Biochemist: The target is a bacterial cysteine-rich CPCC domain-containing protein, with this sequence: MIERTCDLCAAARLTTWYHEDTVCWVADCEICDVPMVVWRRHGTAPPASELAHMTATLERVARERFGEFWVDGHRRNIPDHWHAHGRPQGAAALSWWTRRLRR

The starting design is a 78-residue minibinder: HRRLRRVLRRYRRIIRALYRRAGRGNREARQLYRLAEQYFDELEREINRANTRRAYRRLLSELDSSFVEFVHFFRQLQ

In silico complex, binder last:
Amino acid sequence: MIERTCDLCAAARLTTWYHEDTVCWVADCEICDVPMVVWRRHGTAPPASELAHMTATLERVARERFGEFWVDGHRRNIPDHWHAHGRPQGAAALSWWTRRLRR
Amino acid sequence: HRRLRRVLRRYRRIIRALYRRAGRGNREARQLYRLAEQYFDELEREINRANTRRAYRRLLSELDSSFVEFVHFFRQLQ
């Protein structure tokens, strides 16, 4: 299902994209600059096989990007379209925030 | 305006409490807390300047994402 007013359904190429297939795409989040995996379909409950694929794909990208990472599946801003973020943790988080400090 | 500032103040209080539990003697905790304070100071300035619904949505998203990252970091130290 595609929703016209959903920014994630639009899949605009505004940041670095790491992966895309018929299930999902992985790109940097415009807001927080960490990788996110986005389900191609609009909805909150991907089939289990697609969920596993998307999670594994995000983990591969986040591991390459940060080394130490965690998967944040909490949807705050677009709760009706499944997506998840790979975020740095541990020493990687400290390095990340040192570089990212906004001005 | 007032709502975003209220959320920001709540998040800062929570982060400070988590930092205090991690211990001020922990070097990594001190370093991240200093960065978090700098980031929240800048975010507060942006909140005060914001005047569109789009800007508010973006700032709330930034506030939420940074908060979960800081909370995750400090909880790992405990």

Where do they meet?

Structural biologist: Binder helix 2 lies against a target helix bearing Leu94, Trp97, Thr98 and Leu101. Binder helix 3 also touches target Trp97, and spans the target's strand residues Trp70 and Arg87 and loop residues including Ile31, Arg76 and Gln89. Every structure and outcome here is a computed estimate, not a measurement.

Biochemist: What does Glu42Gln do in binder helix 2?

Structural biologist: It is predicted to leave stability about the same, so the starting design remains the running best. Glutamate only grazes target Arg103, and glutamine only grazes target Leu101. The charge appears to matter little at this edge.

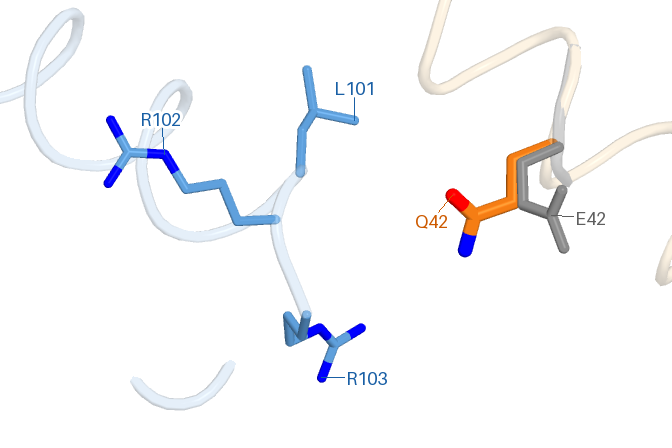
Glu42Gln, with the old side chain in gray, the new one in orange, and target Leu101, Arg102 and Arg103 in blue. In every panel, a dashed line is a polar contact in that particular model; the text counts only contacts that most of the models share.

Biochemist: How about Arg58Glu + Ser61Arg, in helix 3?

Structural biologist: That pair is predicted to destabilize the complex. Both positions still rest against target Ile31, but Arg61 touches target Asn77 without the hydrogen bond serine made. Added bulk at 61 or the charge reversal at 58 could be responsible.

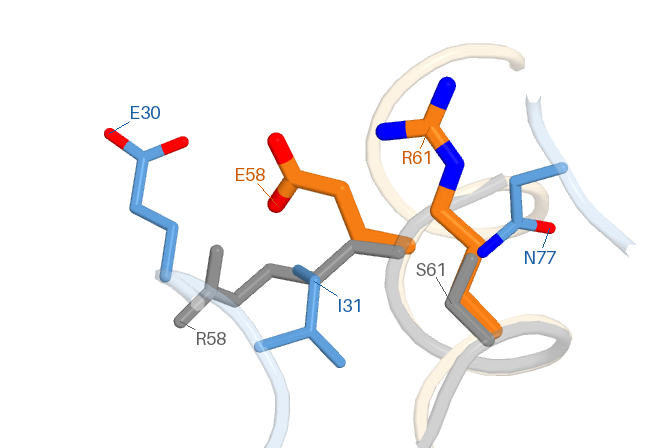
Arg58Glu + Ser61Arg beside target Glu30, Ile31 and Asn77.

Biochemist: And Ser61Gln + Val68Glu?

Structural biologist: The prediction is again a destabilized complex. Gln61 lacks the hydrogen bond to target Asn77. Valine at 68 sat against target Trp70 and Arg76; glutamate forms a salt bridge with Arg76 and a hydrogen bond to target His74, but lies near the target's negative Asp72. Repulsion may outweigh those gains, though either mutation could contribute.

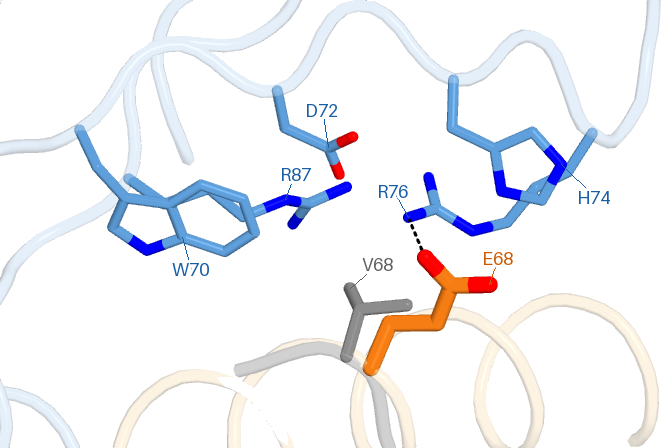
Val68Glu among target Trp70, Asp72, His74, Arg76 and Arg87.

Biochemist: What happens with Glu42Trp + Leu43Asp?

Structural biologist: Predicted stability hardly moves, and neither mutation is kept. Tryptophan skims target Arg103 as glutamate did, and position 43 has no lasting target contact either way. Elsewhere, packing is gained at target Ala93 and Leu94 and lost at Trp97 and Thr98, perhaps evening out.

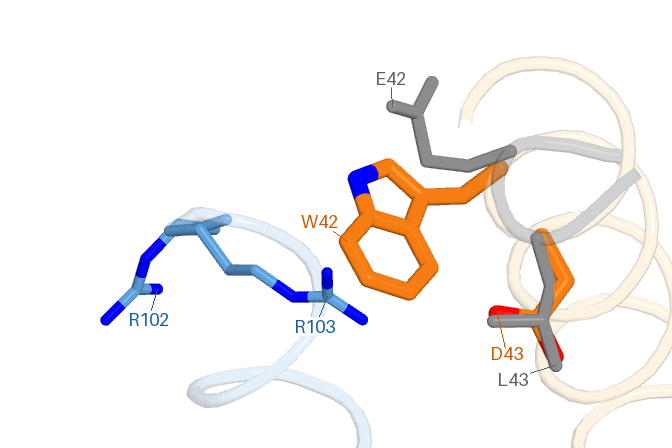
Glu42Trp + Leu43Asp with target Arg102 and Arg103.

Biochemist: What about Val68Asp + Glu69Ile?

Structural biologist: This design is predicted to destabilize the complex severely. It has no reliable bound arrangement, so I can reason only from the old contacts. Binder Glu69 made a salt bridge with target Arg87 and a hydrogen bond to target Trp97, and isoleucine's side chain can make neither. Asp68 might also repel target Asp72.

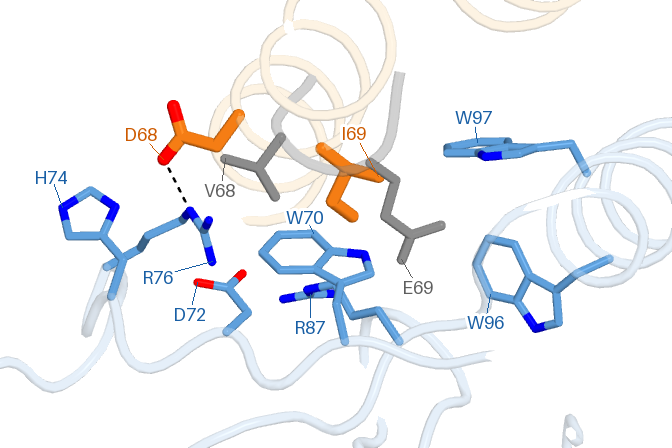
Val68Asp + Glu69Ile with target residues including Asp72, Arg76, Arg87 and Trp97.

Biochemist: How does Ser66Ile + Gln76Leu fare?

Structural biologist: Strong destabilization is predicted here too, and the binder's placement is uncertain. Its Ser66 lay against target Trp97, where a branched isoleucine may not fit. Its Gln76 made a hydrogen bond to target Gln89, which leucine cannot replace. I can't separate the two effects.

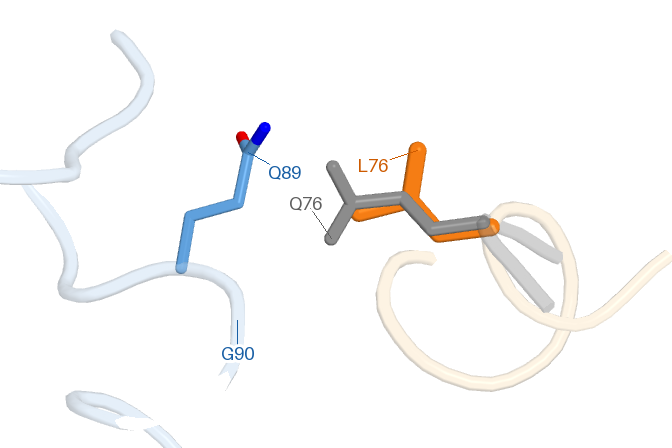
Gln76Leu with target Gln89 and Gly90.

Biochemist: And Glu62Arg + Ser66Leu?

Structural biologist: Together they are predicted to destabilize the complex. Arginine keeps glutamate's contact with target Ile31, but leucine loses serine's contact with target Trp97 and merely brushes Arg100. Despite some gains elsewhere, binder Leu35 also comes away from target Trp97 and Thr98. Position 66 may need to stay small, although neither replacement there occurs alone.

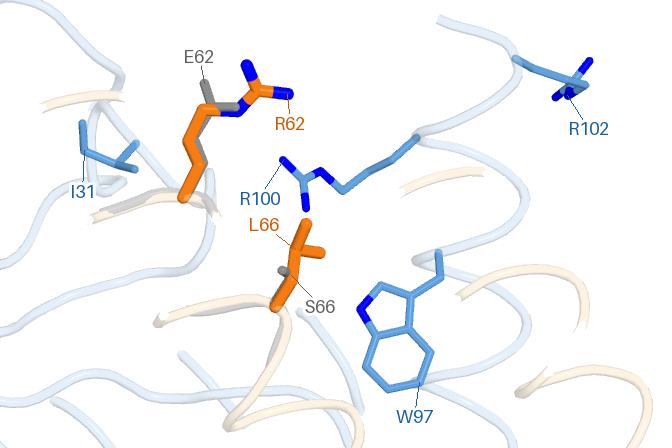
Glu62Arg + Ser66Leu with target Ile31, Trp97, Arg100 and Arg102.

Biochemist: What does His1Asn + Ser61Ala do?

Structural biologist: It is predicted to stabilize the complex and becomes the running best. Neither residue at position 1 holds a target contact. Ala61 stays against target Ile31 and gives up the hydrogen bond to Asn77, so that bond looks dispensable. Alanine favors helices and suits a nonpolar neighbor, a plausible explanation, though Asn1 may contribute.

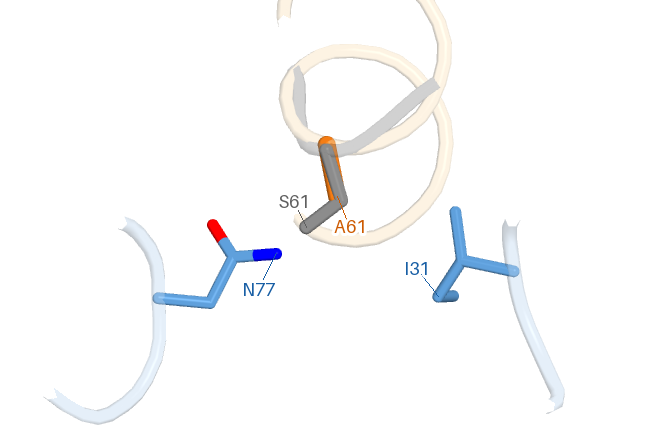
Ser61Ala beside target Ile31 and Asn77.

Biochemist: With those two carried forward, what about Gln38Lys?

Structural biologist: No real change in stability is predicted, so glutamine stays. It lightly touched target Leu101, while lysine finds no steady partner. Binder Arg58 also loses its packing against target Ile31, apparently at little cost.

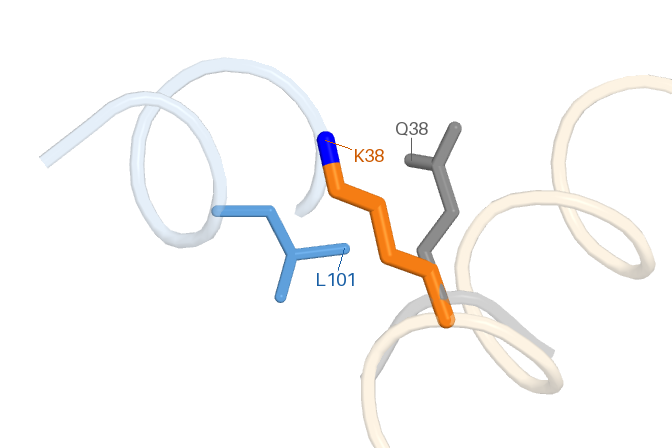
Gln38Lys with target Leu101.

Biochemist: And next door, Tyr39Phe?

Structural biologist: This mutation is predicted to stabilize the complex, and it joins the running best. Both rings lie against target Trp97 and Leu101, so the contacts alone don't explain the gain. Possibly this nonpolar patch prefers a ring without a hydroxyl, which is costly to shield from water.

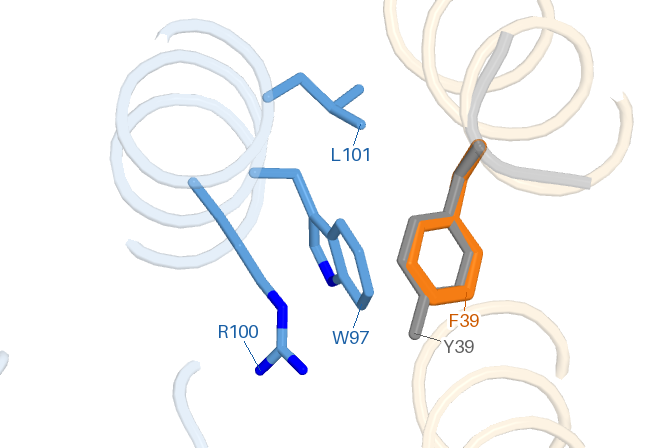
Tyr39Phe beside target Trp97, Arg100 and Leu101.

Biochemist: What happens with Val68Phe?

Structural biologist: It is predicted to destabilize the complex sharply. In the running best, valine touches target Arg76 and Arg87; phenylalanine keeps only Arg76. Distant contacts shift too, with binder Leu35 leaving target Thr98 and binder Ser65 leaving target Cys32. I infer that the ring is too large and disturbs how the binder sits.

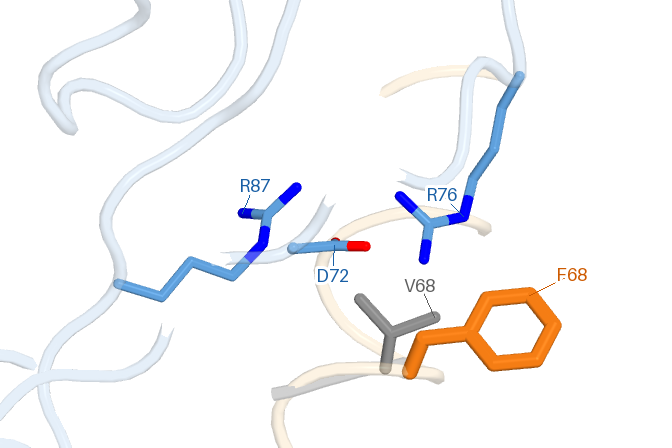
Val68Phe among target Asp72, Arg76 and Arg87.

Biochemist: How about Leu35Met + Phe70Thr?

Structural biologist: The complex is predicted to be much less stable. Methionine keeps leucine's contacts with target Trp97 and Leu101 but trades Thr98 for Leu94. Threonine scarcely reaches Trp97, where phenylalanine packed, and binder Glu69 loses its hydrogen bond to that tryptophan while gaining a salt bridge with target Arg100. A looser hold on Trp97 may be the pair's main cost.

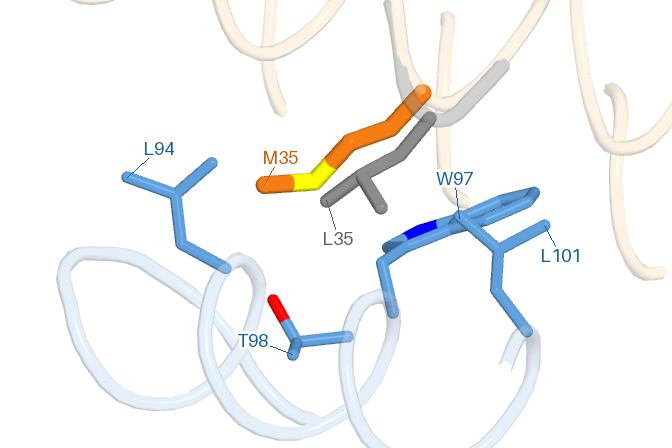
Leu35Met with target Leu94, Trp97, Thr98 and Leu101.

Biochemist: And Leu35Tyr + His72Ile?

Structural biologist: They are predicted to destabilize the complex greatly, leaving no trustworthy bound structure. Binder Leu35 fitted against target Trp97, Thr98 and Leu101, where a rigid ring may be awkward. Binder His72 lay against target Trp70 and hydrogen-bonded to target Gln89, a bond isoleucine cannot make. Either mutation could hurt.

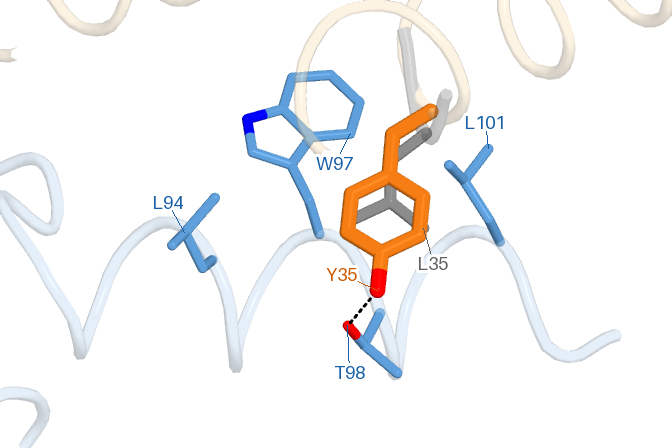
Leu35Tyr with target Leu94, Trp97, Thr98 and Leu101.

Biochemist: What about Leu35Arg + Phe73Asn?

Structural biologist: Stability is predicted to be roughly unchanged, and the running best stands. Arginine keeps leucine's three partners, probably through its flexible hydrocarbon stem, and adds a hydrogen bond to target Thr98. Asn73 replaces packing against target Gly90 and Leu94 with a hydrogen bond to the Gly90 backbone. These polar gains may offset the lost packing, which includes binder Glu28 and Leu32 leaving Leu94.

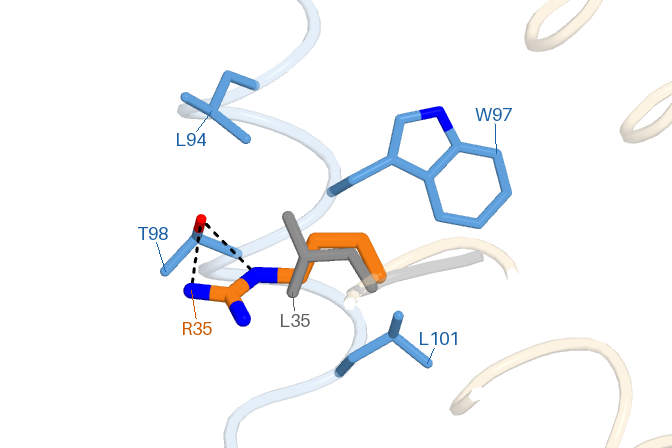
Leu35Arg with target Leu94, Trp97, Thr98 and Leu101.

Biochemist: What does Gln38Ile do?

Structural biologist: It is neutral in the prediction and isn't kept. Glutamine rests against target Leu101 in the running best, whereas isoleucine makes no lasting contact. As with lysine, that suggests position 38 contributes little.

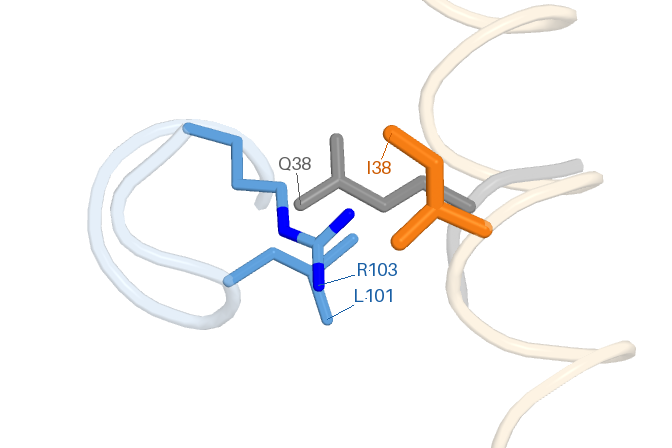
Gln38Ile with target Leu101 and Arg103.

Biochemist: How does Phe39Gln + Phe70Met fare?

Structural biologist: The complex is predicted to be about as stable as before, so both phenylalanines stay. Gln39 still lies against target Trp97 and Leu101, and Met70 still reaches Trp97. Aromatic rings seem not to be essential here, provided the replacements cover the same surface.

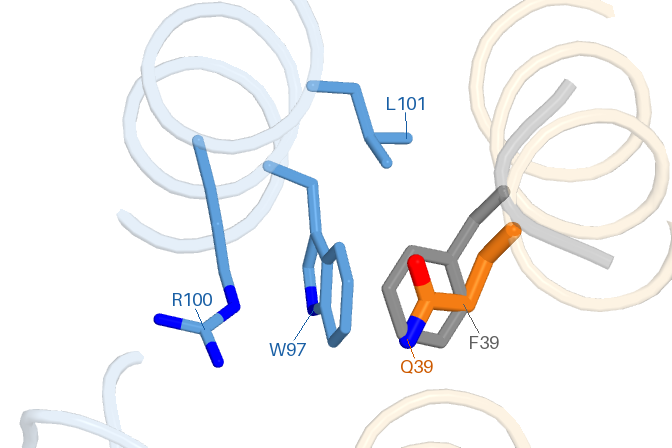
Phe39Gln beside target Trp97, Arg100 and Leu101.

Biochemist: And Leu35Tyr + Phe70Met?

Structural biologist: That combination is predicted to destabilize the complex heavily. Tyr35 loses leucine's contact with target Thr98, Met70 only grazes target Trp97, and binder Phe39 parts from target Trp97 and Leu101. Methionine was tolerated alongside Gln39, and both Tyr35 designs fare badly, so I suspect tyrosine wedges the helices apart, though no design isolates it.

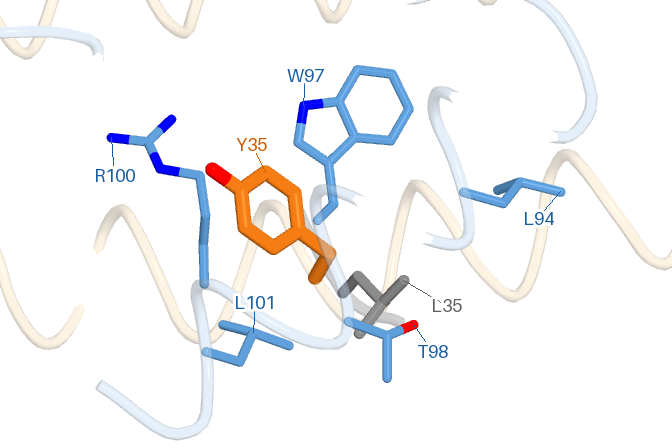
Leu35Tyr with target Leu94, Trp97, Thr98, Arg100 and Leu101.

Biochemist: What happens with Phe39Trp + Val68Ala?

Structural biologist: The pair is predicted to stabilize the complex and becomes the running best. Tryptophan offers a broader ring to the same target residues, Trp97 and Leu101. Alanine gives up valine's packing against target Arg76 and Arg87, just brushing Trp70, Asp72 and Arg76, while binder Glu69 regains packing against target Trp97. More coverage at 39, less crowding at 68, or both may explain it.

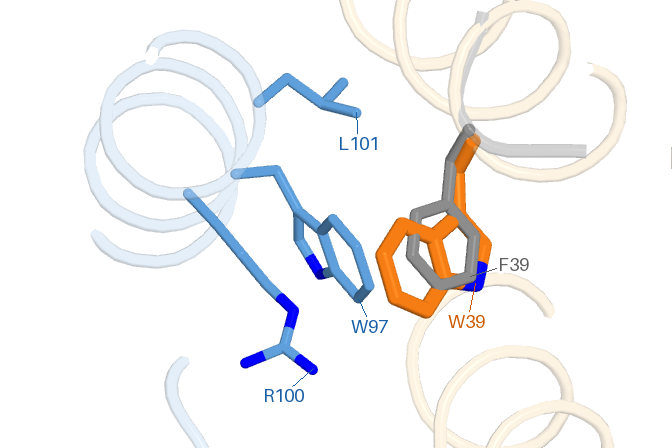
Phe39Trp beside target Trp97, Arg100 and Leu101.

Biochemist: Which design is best overall?

Structural biologist: That one, carrying His1Asn + Tyr39Trp + Ser61Ala + Val68Ala. It is predicted to form a far more stable complex than the starting design, and its sequence is: NRRLRRVLRRYRRIIRALYRRAGRGNREARQLYRLAEQWFDELEREINRANTRRAYRRLLAELDSSFAEFVHFFRQLQ

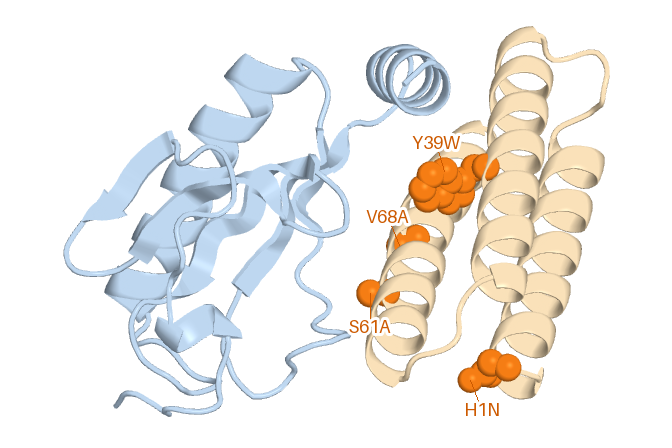
The final complex, with the target in pale blue, the binder in pale orange, and side chains that differ from the start as orange spheres.

Biochemist: So what does this target want from a binder?

Structural biologist: The predictions favor enclosing target Trp97 and covering nearby Leu94 and Leu101. On the binder, that means leucine or perhaps a flexible chain at 35, phenylalanine or tryptophan at 39, a small serine at 66 and a sizable nonpolar residue at 70, with Leu32 and Phe73 over target Leu94.

Along helix 3, they favor keeping the polar partners: binder Glu69 for target Arg87 and Trp97, and binder His72 and Gln76 for target Gln89. Alanine suits 61 and 68, while 38 and 42 seem to matter little.

They argue against an aromatic or acidic residue at 68, tyrosine at 35, bulk at 61 or 66, threonine at 70, and nonpolar replacements for those polar partners. Most of these lessons come from paired mutations; the clearest at single positions are the predicted gain from Tyr39Phe and the large predicted loss from Val68Phe.